# Designing a minibinder against Halapricum peroxiredoxin

The target is a peroxiredoxin from Halapricum.

Target sequence: MLEAGDPAPDFYLPAADDPGAEYMLSAAADAGPVVVAFVSDETSTARPLLKRLAGVEWAQVVDRLSVFGIGTDQDALARLAEGVPFPVLYDRGGYVTDLYGVDQTSRSDQAVVVADSRCVIRFAWDGADAAELALEAVQSAVAEATE

Starting binder: RFEELEELLEELFEERFDEFGDFEEEFEERFEEFKEEYKGKGSKEIYKGLQEFFDEFRYEYRGDEYREILREIKRIFFYHFRHH

A model of the two together, with the target as the first chain:
């Protein structure tokens, strides 16, 4: 798993529910910090994580932010995308997931990363249970990434 | 493996050649070196190597115009890996 201080590897991925809509990390980072959530292929595990991130009032934390979900099961991701206000991206082959060091075969098969506008990681967490993510820590990292 | 990428890259630079001649020459030279270094490597290893390859250019070519053409190149390469 990559850590704070590491470069955030760039990606260019399609939205699972709209493959013509494609998103690039470095392009999103130009507009402000980026939150990336790598989610389990099991929607019952992935949905709580994405919903927690969707519940944050990001406008009270920063002026501009991008949030992306990323996973490797297109059908599951397309269903997850219906429930959140941000893109959920399909990482076919798991290339990006592997670059970030997220081991989807382990008990810590989910991750959250905050990248700043220079594509440097400011926060990294991995785990299985969304309730274990300290959401205030993510918000603090986002606020600090705008500096 | 690299043949399709080279065709797409050649098309990109033909459209942009007048603006980026020195960049294009250096990119093609370093990409030839990259191809030799990664000959016979697996797709995920090549994908990881490409990240380092692109970062070297980002460091050396810092203007907004260079960032945009480098992103176009990245879109070509990353799209290619999504289809393999």
């Amino acid at each position: 798993m990559l850590e704070a201080g590491d470069p955030a590897p760039d990606f260019y991925l399609p939205a699972a529910d709209d493959p013509g809509a494609e998103y690039m990390l470095s392009a999103a980072a130009d507009a402000g910090p980026v939150v990336v959530a790598f989610v389990s292929d099991e929607t019952s595990t992935a949905r709580p994580l994405l919903k927690r991130l969707a519940g944050v009032e990001w406008a009270q934390v920063v002026d501009r932010l991008s949030v992306f979900g990323i996973g490797t099961d297109q059908d599951a991701l397309a269903r997850l995308a219906e429930g959140v206000p941000f893109p959920v991206l399909y990482d076919r082959g798991g290339y990006v997931t592997d670059l970030y060091g997220v081991d989807q075969t382990s008990r810590s098969d989910q991750a959250v990363v905050v990248a700043d506008s220079r594509c440097v990681i400011r926060f990294a967490w991995d785990g299985a249970d969304a309730a274990e993510l300290a959401l205030e820590a993510v918000q603090s990292a986002v606020a600090e990434a705008t500096e | 493996r690299f043949e399709e990428l080279e065709e797409l890259l050649e098309e990109l630079f033909e459209e942009r050649f007048d603006e980026f001649g020195d960049f294009e020459e250096e990119f093609e030279e370093r990409f030839e070196e990259f191809k030799e270094e990664y000959k016979g490597k697996g797709s995920k290893e090549i994908y990881k190597g490409l990240q380092e390859f692109f970062d070297e250019f980002r460091y050396e070519y810092r203007g907004d115009e260079y960032r945009e053409i480098l992103r176009e190149i990245k879109r070509i390469f990353f799209y290619h890996f999504r289809h393999h």

Every structure and outcome here is a computer prediction, not a laboratory measurement.

## 1. What's the likely effect of Q51M/F78Y?

Result: Likely a large loss in binding against the reference, the best design so far, which here is the starting binder.

Binder Gln51, on helix 3, hydrogen-bonds to the backbone of target Asp10, which methionine's side chain cannot do. Binder Phe78, on helix 4, lies against target Asp10, Phe11 and Tyr12, and tyrosine adds a hydroxyl there. The mutant has no reliable docked structure, leaving the cause open.

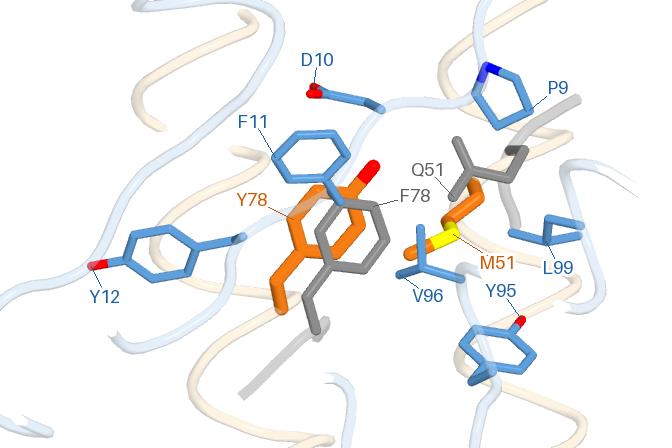
F78Y and Q51M near target Asp10, Tyr12 and Leu99, with old side chains gray, new ones orange and target residues blue. These views use one predicted model apiece and draw its polar contacts as dashes; the text counts only contacts that most of the models share.

## 2. Is K44L/R71K/R75F likely to harm binding?

Result: Yes, likely very harmful.

In the reference, binder Lys44 forms a salt bridge with target Asp98, Arg71 bonds to target Ser26 and Asp30, and Arg75 rests on target Tyr12 and Met24. The mutant cannot be placed with confidence. Losing two positive charges and Arg71's branched hydrogen-bonding tip plausibly hurts on this acidic surface.

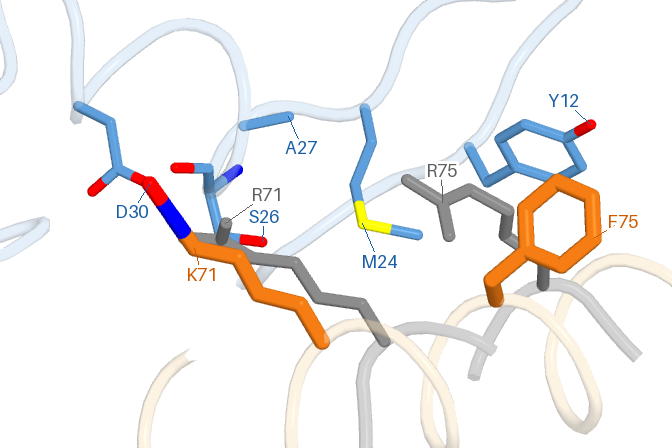
R71K and R75F beside target Tyr12, Met24, Ser26 and Asp30.

## 3. Does R71M/K74L/F81V make the binder less effective?

Result: Yes, it is predicted to be far less effective.

No dependable binding mode emerges. Neutral replacements on helix 4 cannot form the salt bridges from binder Arg71 to target Asp30 and from binder Lys74 to target Asp10. Valine also removes the binder ring that touches target Tyr95.

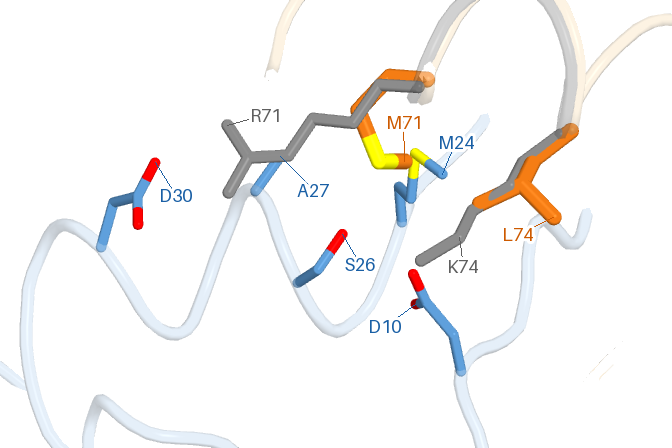
R71M and K74L overlaid on the reference pose, near target Asp10, Met24 and Asp30.

## 4. Would R67K/F78L improve, impair or maintain binding?

Result: It likely impairs binding.

Binder Lys67 makes a salt bridge with target Asp30, which arginine only grazed. Binder Leu78 keeps contact with target Phe11 and Tyr12 but loses Asp10. A flat ring may cover this patch better than leucine, though neither substitution is tested alone.

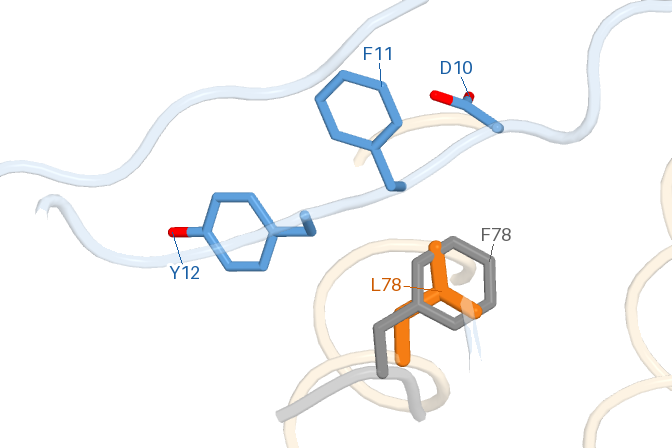
F78L beside target Asp10, Phe11 and Tyr12.

## 5. If the reference acquires R67K/R71Y, which way does binding move?

Result: Downward, most likely.

Binder Tyr71 keeps the packing on target Met24 and Ser26 and the Ser26 backbone bond, and adds Ala27. It gives up the Ser26 side-chain bond and the Asp30 salt bridge. Binder Lys67 pairs with Asp30 instead, apparently without compensating, and a few contacts elsewhere slip.

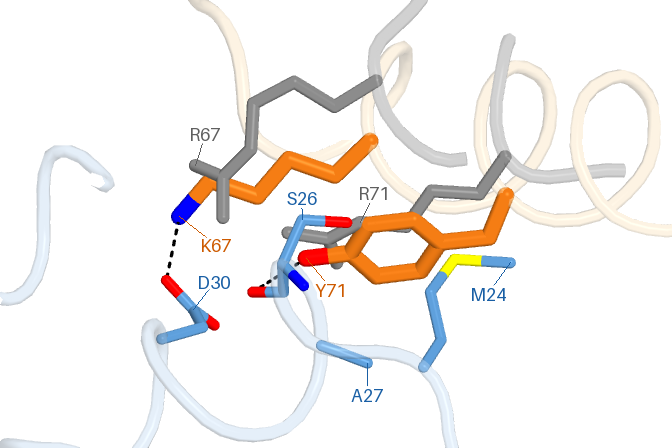
R71Y and R67K near target Met24, Ser26, Ala27 and Asp30.

## 6. Would Y47S/Q51R/R58E make the binder better?

Result: Probably not; it looks much worse.

All three sit on helix 3, and the mutant finds no convincing pose. Serine removes the binder ring covering target Tyr95 and Leu99, a plausible cost. Arginine crowds more bulk into position 51, while glutamate reverses a binder charge that only brushed target Arg118.

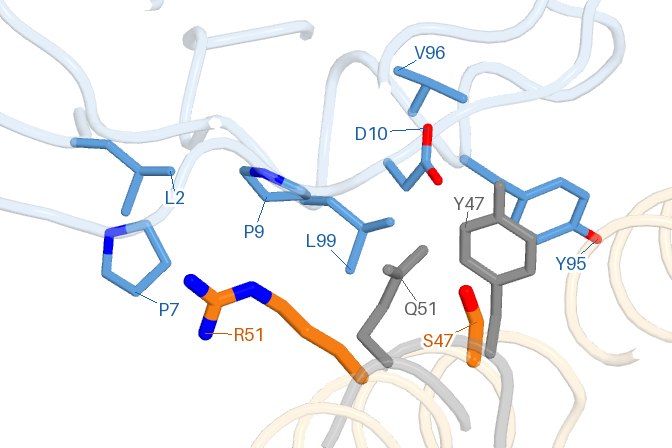
Q51R and Y47S near target Asp10, Tyr95 and Leu99.

## 7. What's the likely effect of K48M/F81L/R82Q?

Result: Likely a large loss in binding.

Binder Met48 still touches target Leu99, but Leu81 loses target Tyr95. Binder Arg82 had bonded to the backbone of target Tyr12, packed against Pro14 and paired with Glu22; the shorter, neutral glutamine hardly reaches the surface. Loosening this end of helix 4 probably explains much of the drop.

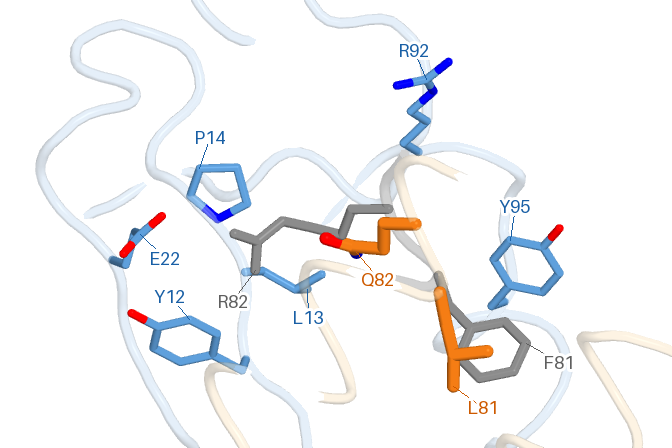
R82Q and F81L near target Tyr12, Pro14, Glu22 and Tyr95.

## 8. Is Y47F/R58D/K74E likely to harm binding?

Result: Yes, likely very harmful.

The modelled complex is too uncertain to read. Binder position 47 loses only a hydroxyl, but the other two substitutions turn positive charges negative. Binder Glu74 would face target Asp10, so repulsion in place of a salt bridge is a reasonable suspect.

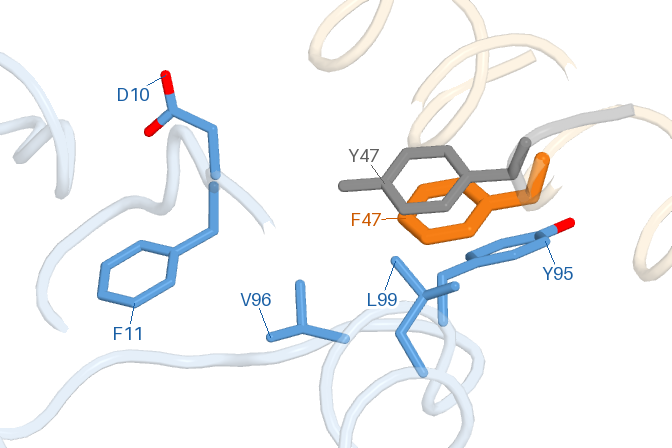
Y47F overlaid on the reference pose, near target Tyr95, Val96 and Leu99.

## 9. Does K48S/Q51M make the binder less effective?

Result: Yes, far less effective in the prediction.

Binder Ser48 only skims target Leu99, where lysine's long stem had packed. Binder Met51 touches target Asp10 without the hydrogen bond and also leaves Leu99. The disruption seems to spread, since binder Arg71 loses both bonds to target Ser26.

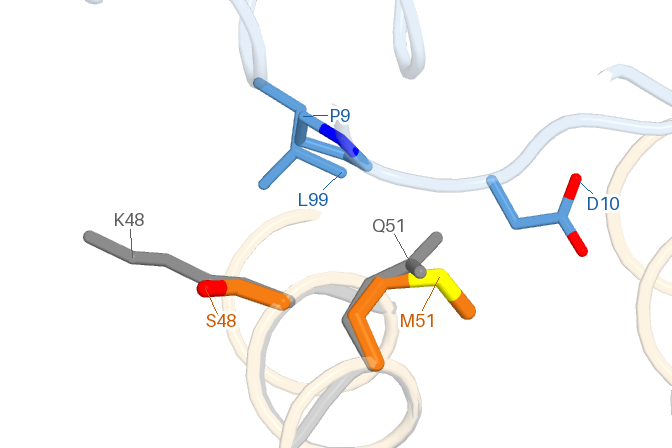
Q51M and K48S near target Pro9, Asp10 and Leu99.

## 10. Would K74I/R75D improve, impair or maintain binding?

Result: It likely impairs binding severely.

No trustworthy pose is found. Isoleucine cannot reproduce binder Lys74's salt bridge to target Asp10. Short, negative aspartate seems a poor replacement for binder Arg75, whose long side chain lies across target Tyr12 and Met24.

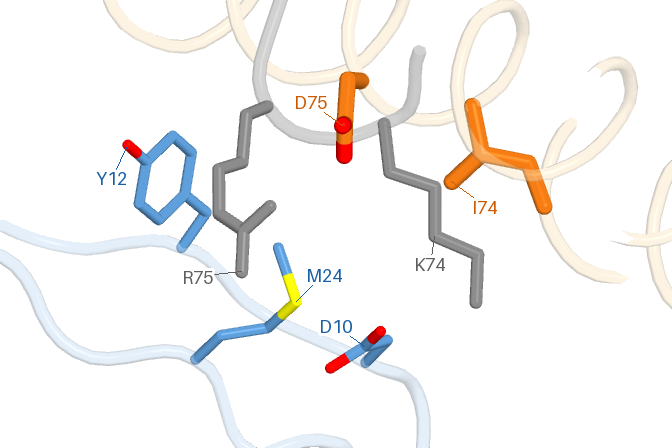
K74I and R75D near target Asp10, Tyr12 and Met24.

## 11. If the reference acquires Q51L/F78Y, which way does binding move?

Result: Sharply downward, most likely.

As in mutant 1, binder Tyr78 comes with a hydrophobic residue at 51 that cannot bond to the backbone of target Asp10. Again the docking is unreliable, so either substitution, or their combination, could be responsible.

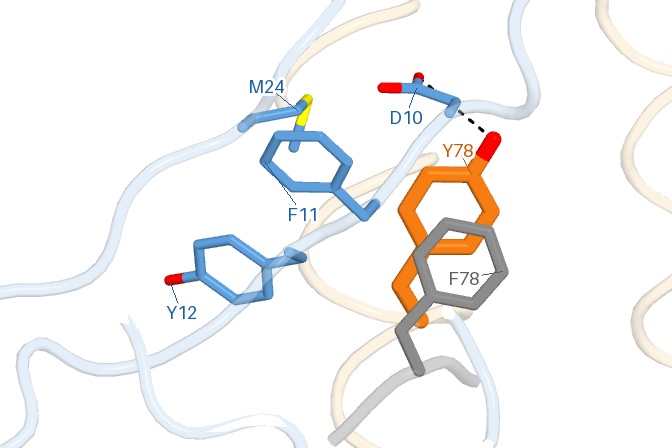
F78Y near target Asp10, Phe11, Tyr12 and Met24.

## 12. Would D18P/Q51S/F78Y make the binder better?

Result: Probably, yes. All three substitutions carry forward into a new reference.

Binder Ser51 drops the bond to target Asp10 but keeps touching Leu99, and Tyr78 now packs only against target Tyr12. Binder Tyr47 gains target Val96. Pro18 sits in a binder loop without lasting target contact and might stiffen it.

So Tyr78 can be accommodated, and the Asp10 backbone bond is dispensable here. A small residue at 51 may let the binder settle more closely, but no substitution can claim the gain alone.

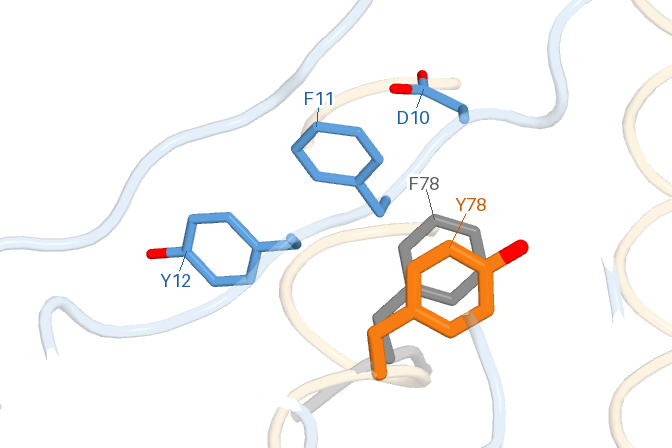
F78Y beside target Asp10, Phe11 and Tyr12.

## 13. What's the likely effect of K48R/R82Y?

Result: Likely a loss in binding.

Binder Arg48 gains a salt bridge and backbone bond to target Asp98, but binder Lys44 loses its hold on that residue. Binder Tyr82 finds target Leu13, Asp91 and Tyr95 while abandoning Tyr12, Pro14 and Glu22. The new contacts apparently fail to repay those they displace.

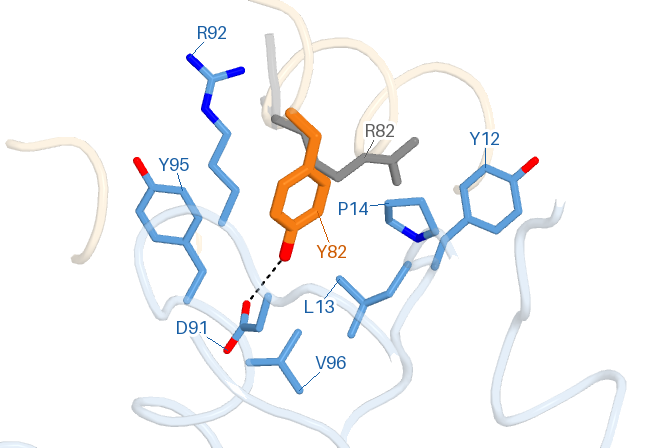
R82Y near target Tyr12, Pro14, Asp91, Arg92 and Tyr95.

## 14. Is S43D/F77V likely to harm binding?

Result: No, likely beneficial. The reference takes on both substitutions.

Binder Asp43, on helix 3, keeps serine's packing against target Tyr95 and adds a hydrogen bond, a natural pairing of carboxylate and tyrosine hydroxyl. Binder position 77 has no persistent target contact before or after. The new bond is the visible explanation, though Val77 could help indirectly.

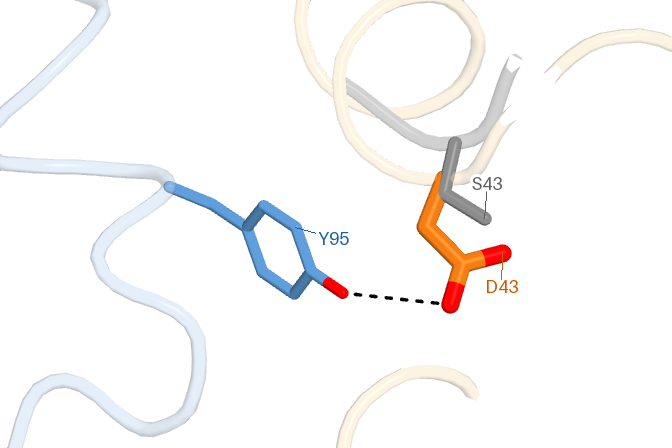
S43D beside target Tyr95.

## 15. Does Y47R/R71M/F81Y make the binder less effective?

Result: Yes, it is expected to be far less effective.

The mutant lacks a credible pose. Binder Arg47 brings charge to the hydrophobic patch of target Tyr95, Val96 and Leu99, while Met71 forfeits the polar links to target Ser26 and Asp30. Any effect of the added hydroxyl on binder Tyr81 is obscured.

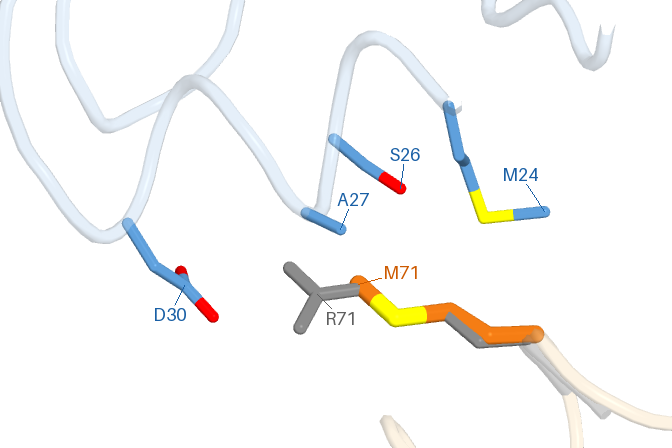
R71M overlaid on the reference pose, near target Met24, Ser26 and Asp30.

## 16. Would D55Q/H83R improve, impair or maintain binding?

Result: It likely impairs binding.

Both binder positions are peripheral. Gln55 brushes target Pro7 and Pro9, where aspartate had no stable contact, and Arg83 grazes target Arg92 as histidine did. These contacts do not explain the decline.

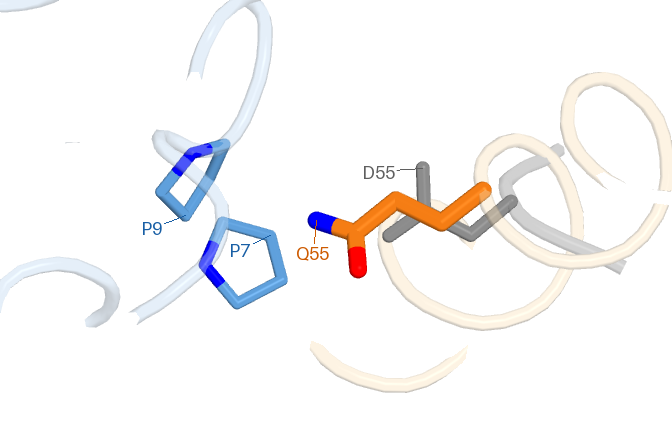
D55Q near target Pro7 and Pro9.

## 17. If the reference acquires K44P/F81V, which way does binding move?

Result: Steeply downward, most likely.

Binder Pro44 still touches target Tyr95 but loses the Asp98 salt bridge, and Val81 no longer reaches Tyr95. Binder Tyr47 and Lys48 both come off target Leu99, and Tyr47 off Val96 too. Proline, which lacks a backbone NH, may be distorting helix 3.

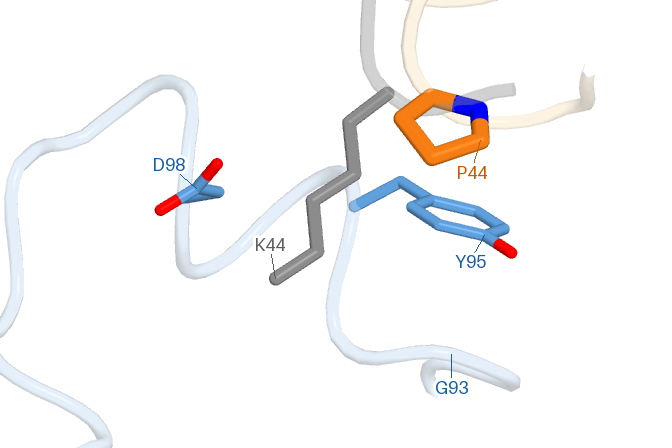
K44P near target Gly93, Tyr95 and Asp98.

## 18. Would Y78K/F81V make the binder better?

Result: Probably not; it looks much worse.

Helix 4 loses two rings, one against target Tyr12 and one against target Tyr95, and the binder's placement becomes uncertain. Flexible lysine and small valine presumably cannot supply the same broad packing surfaces.

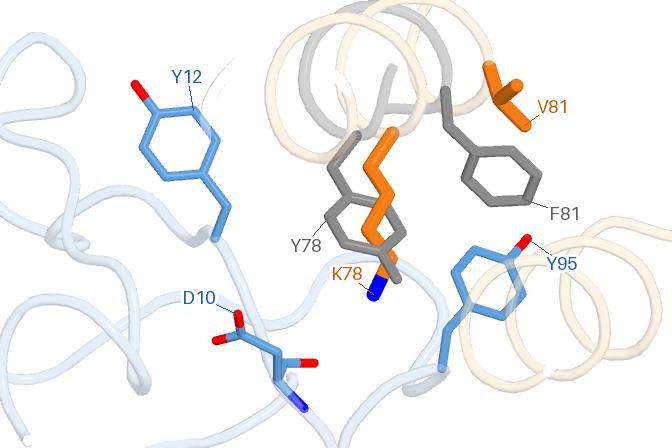
Y78K and F81V overlaid on the reference pose, near target Asp10, Tyr12 and Tyr95.

## 19. What's the likely effect of K44Q/F81L/R82Y?

Result: Likely a loss in binding.

Binder Gln44 trades the salt bridge to target Asp98 for a hydrogen bond, and Leu81 loses target Tyr95. Binder Tyr82 packs against target Leu13, Pro14 and Arg92 and bonds to the Tyr90 backbone, but gives up the Tyr12 bond and Glu22 salt bridge. Binder Tyr47 also leaves target Val96 and Leu99, so the cost is probably shared.

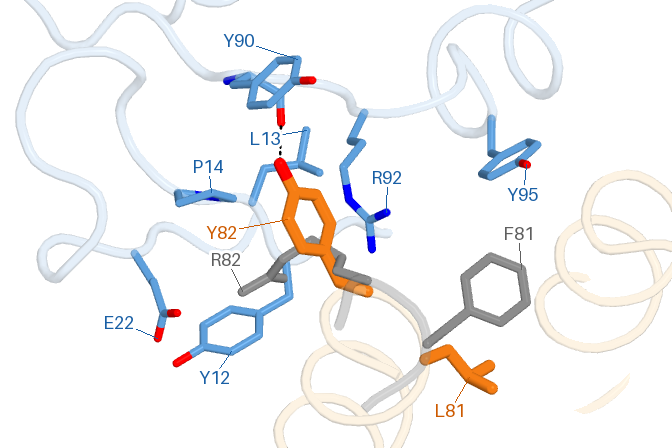
R82Y and F81L near target Tyr12, Glu22, Tyr90, Arg92 and Tyr95.

## What this target wants from a binder

The best design is mutant 14, carrying D18P/S43D/Q51S/F77V/F78Y. It is predicted to bind far better than the start, with a confidently modelled interface.

Final binder: RFEELEELLEELFEERFPEFGDFEEEFEERFEEFKEEYKGKGDKEIYKGLSEFFDEFRYEYRGDEYREILREIKRIVYYHFRHH

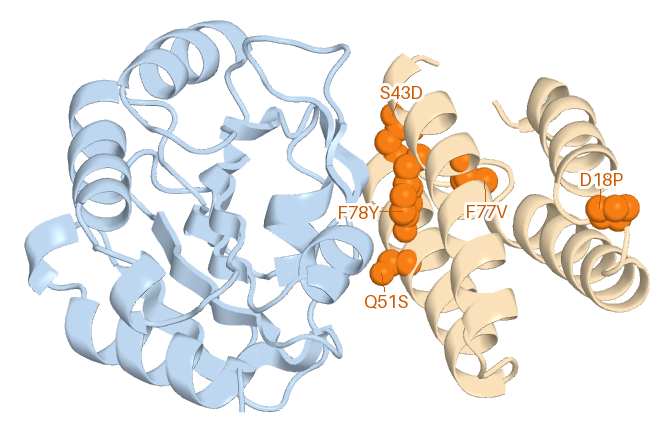
The final complex, with the target pale blue, the binder pale orange and side chains that differ from the start as orange spheres.

Because substitutions always come in groups, preferences at single positions are inferences.

On binder helix 3, the predictions favor a hydrogen-bond acceptor at 43 for target Tyr95 and lysine at 44 for target Asp98. Around target Tyr95, Val96 and Leu99, they favor aromatic Tyr47, the long stem of Lys48 and a small serine at 51.

On binder helix 4, they favor long, positive side chains: Arg71 for target Ser26 and Asp30, Lys74 for target Asp10, Arg75 across target Tyr12 and Met24, and Arg82 for target Glu22 and the Tyr12 backbone. Rings at binder positions 78 and 81 cover target Tyr12 and Tyr95, respectively.

The predictions argue against neutralizing or reversing those charges, replacing the rings with smaller or charged side chains, and putting proline at binder position 44. Extra contacts tend not to pay when an established salt bridge is given up to get them.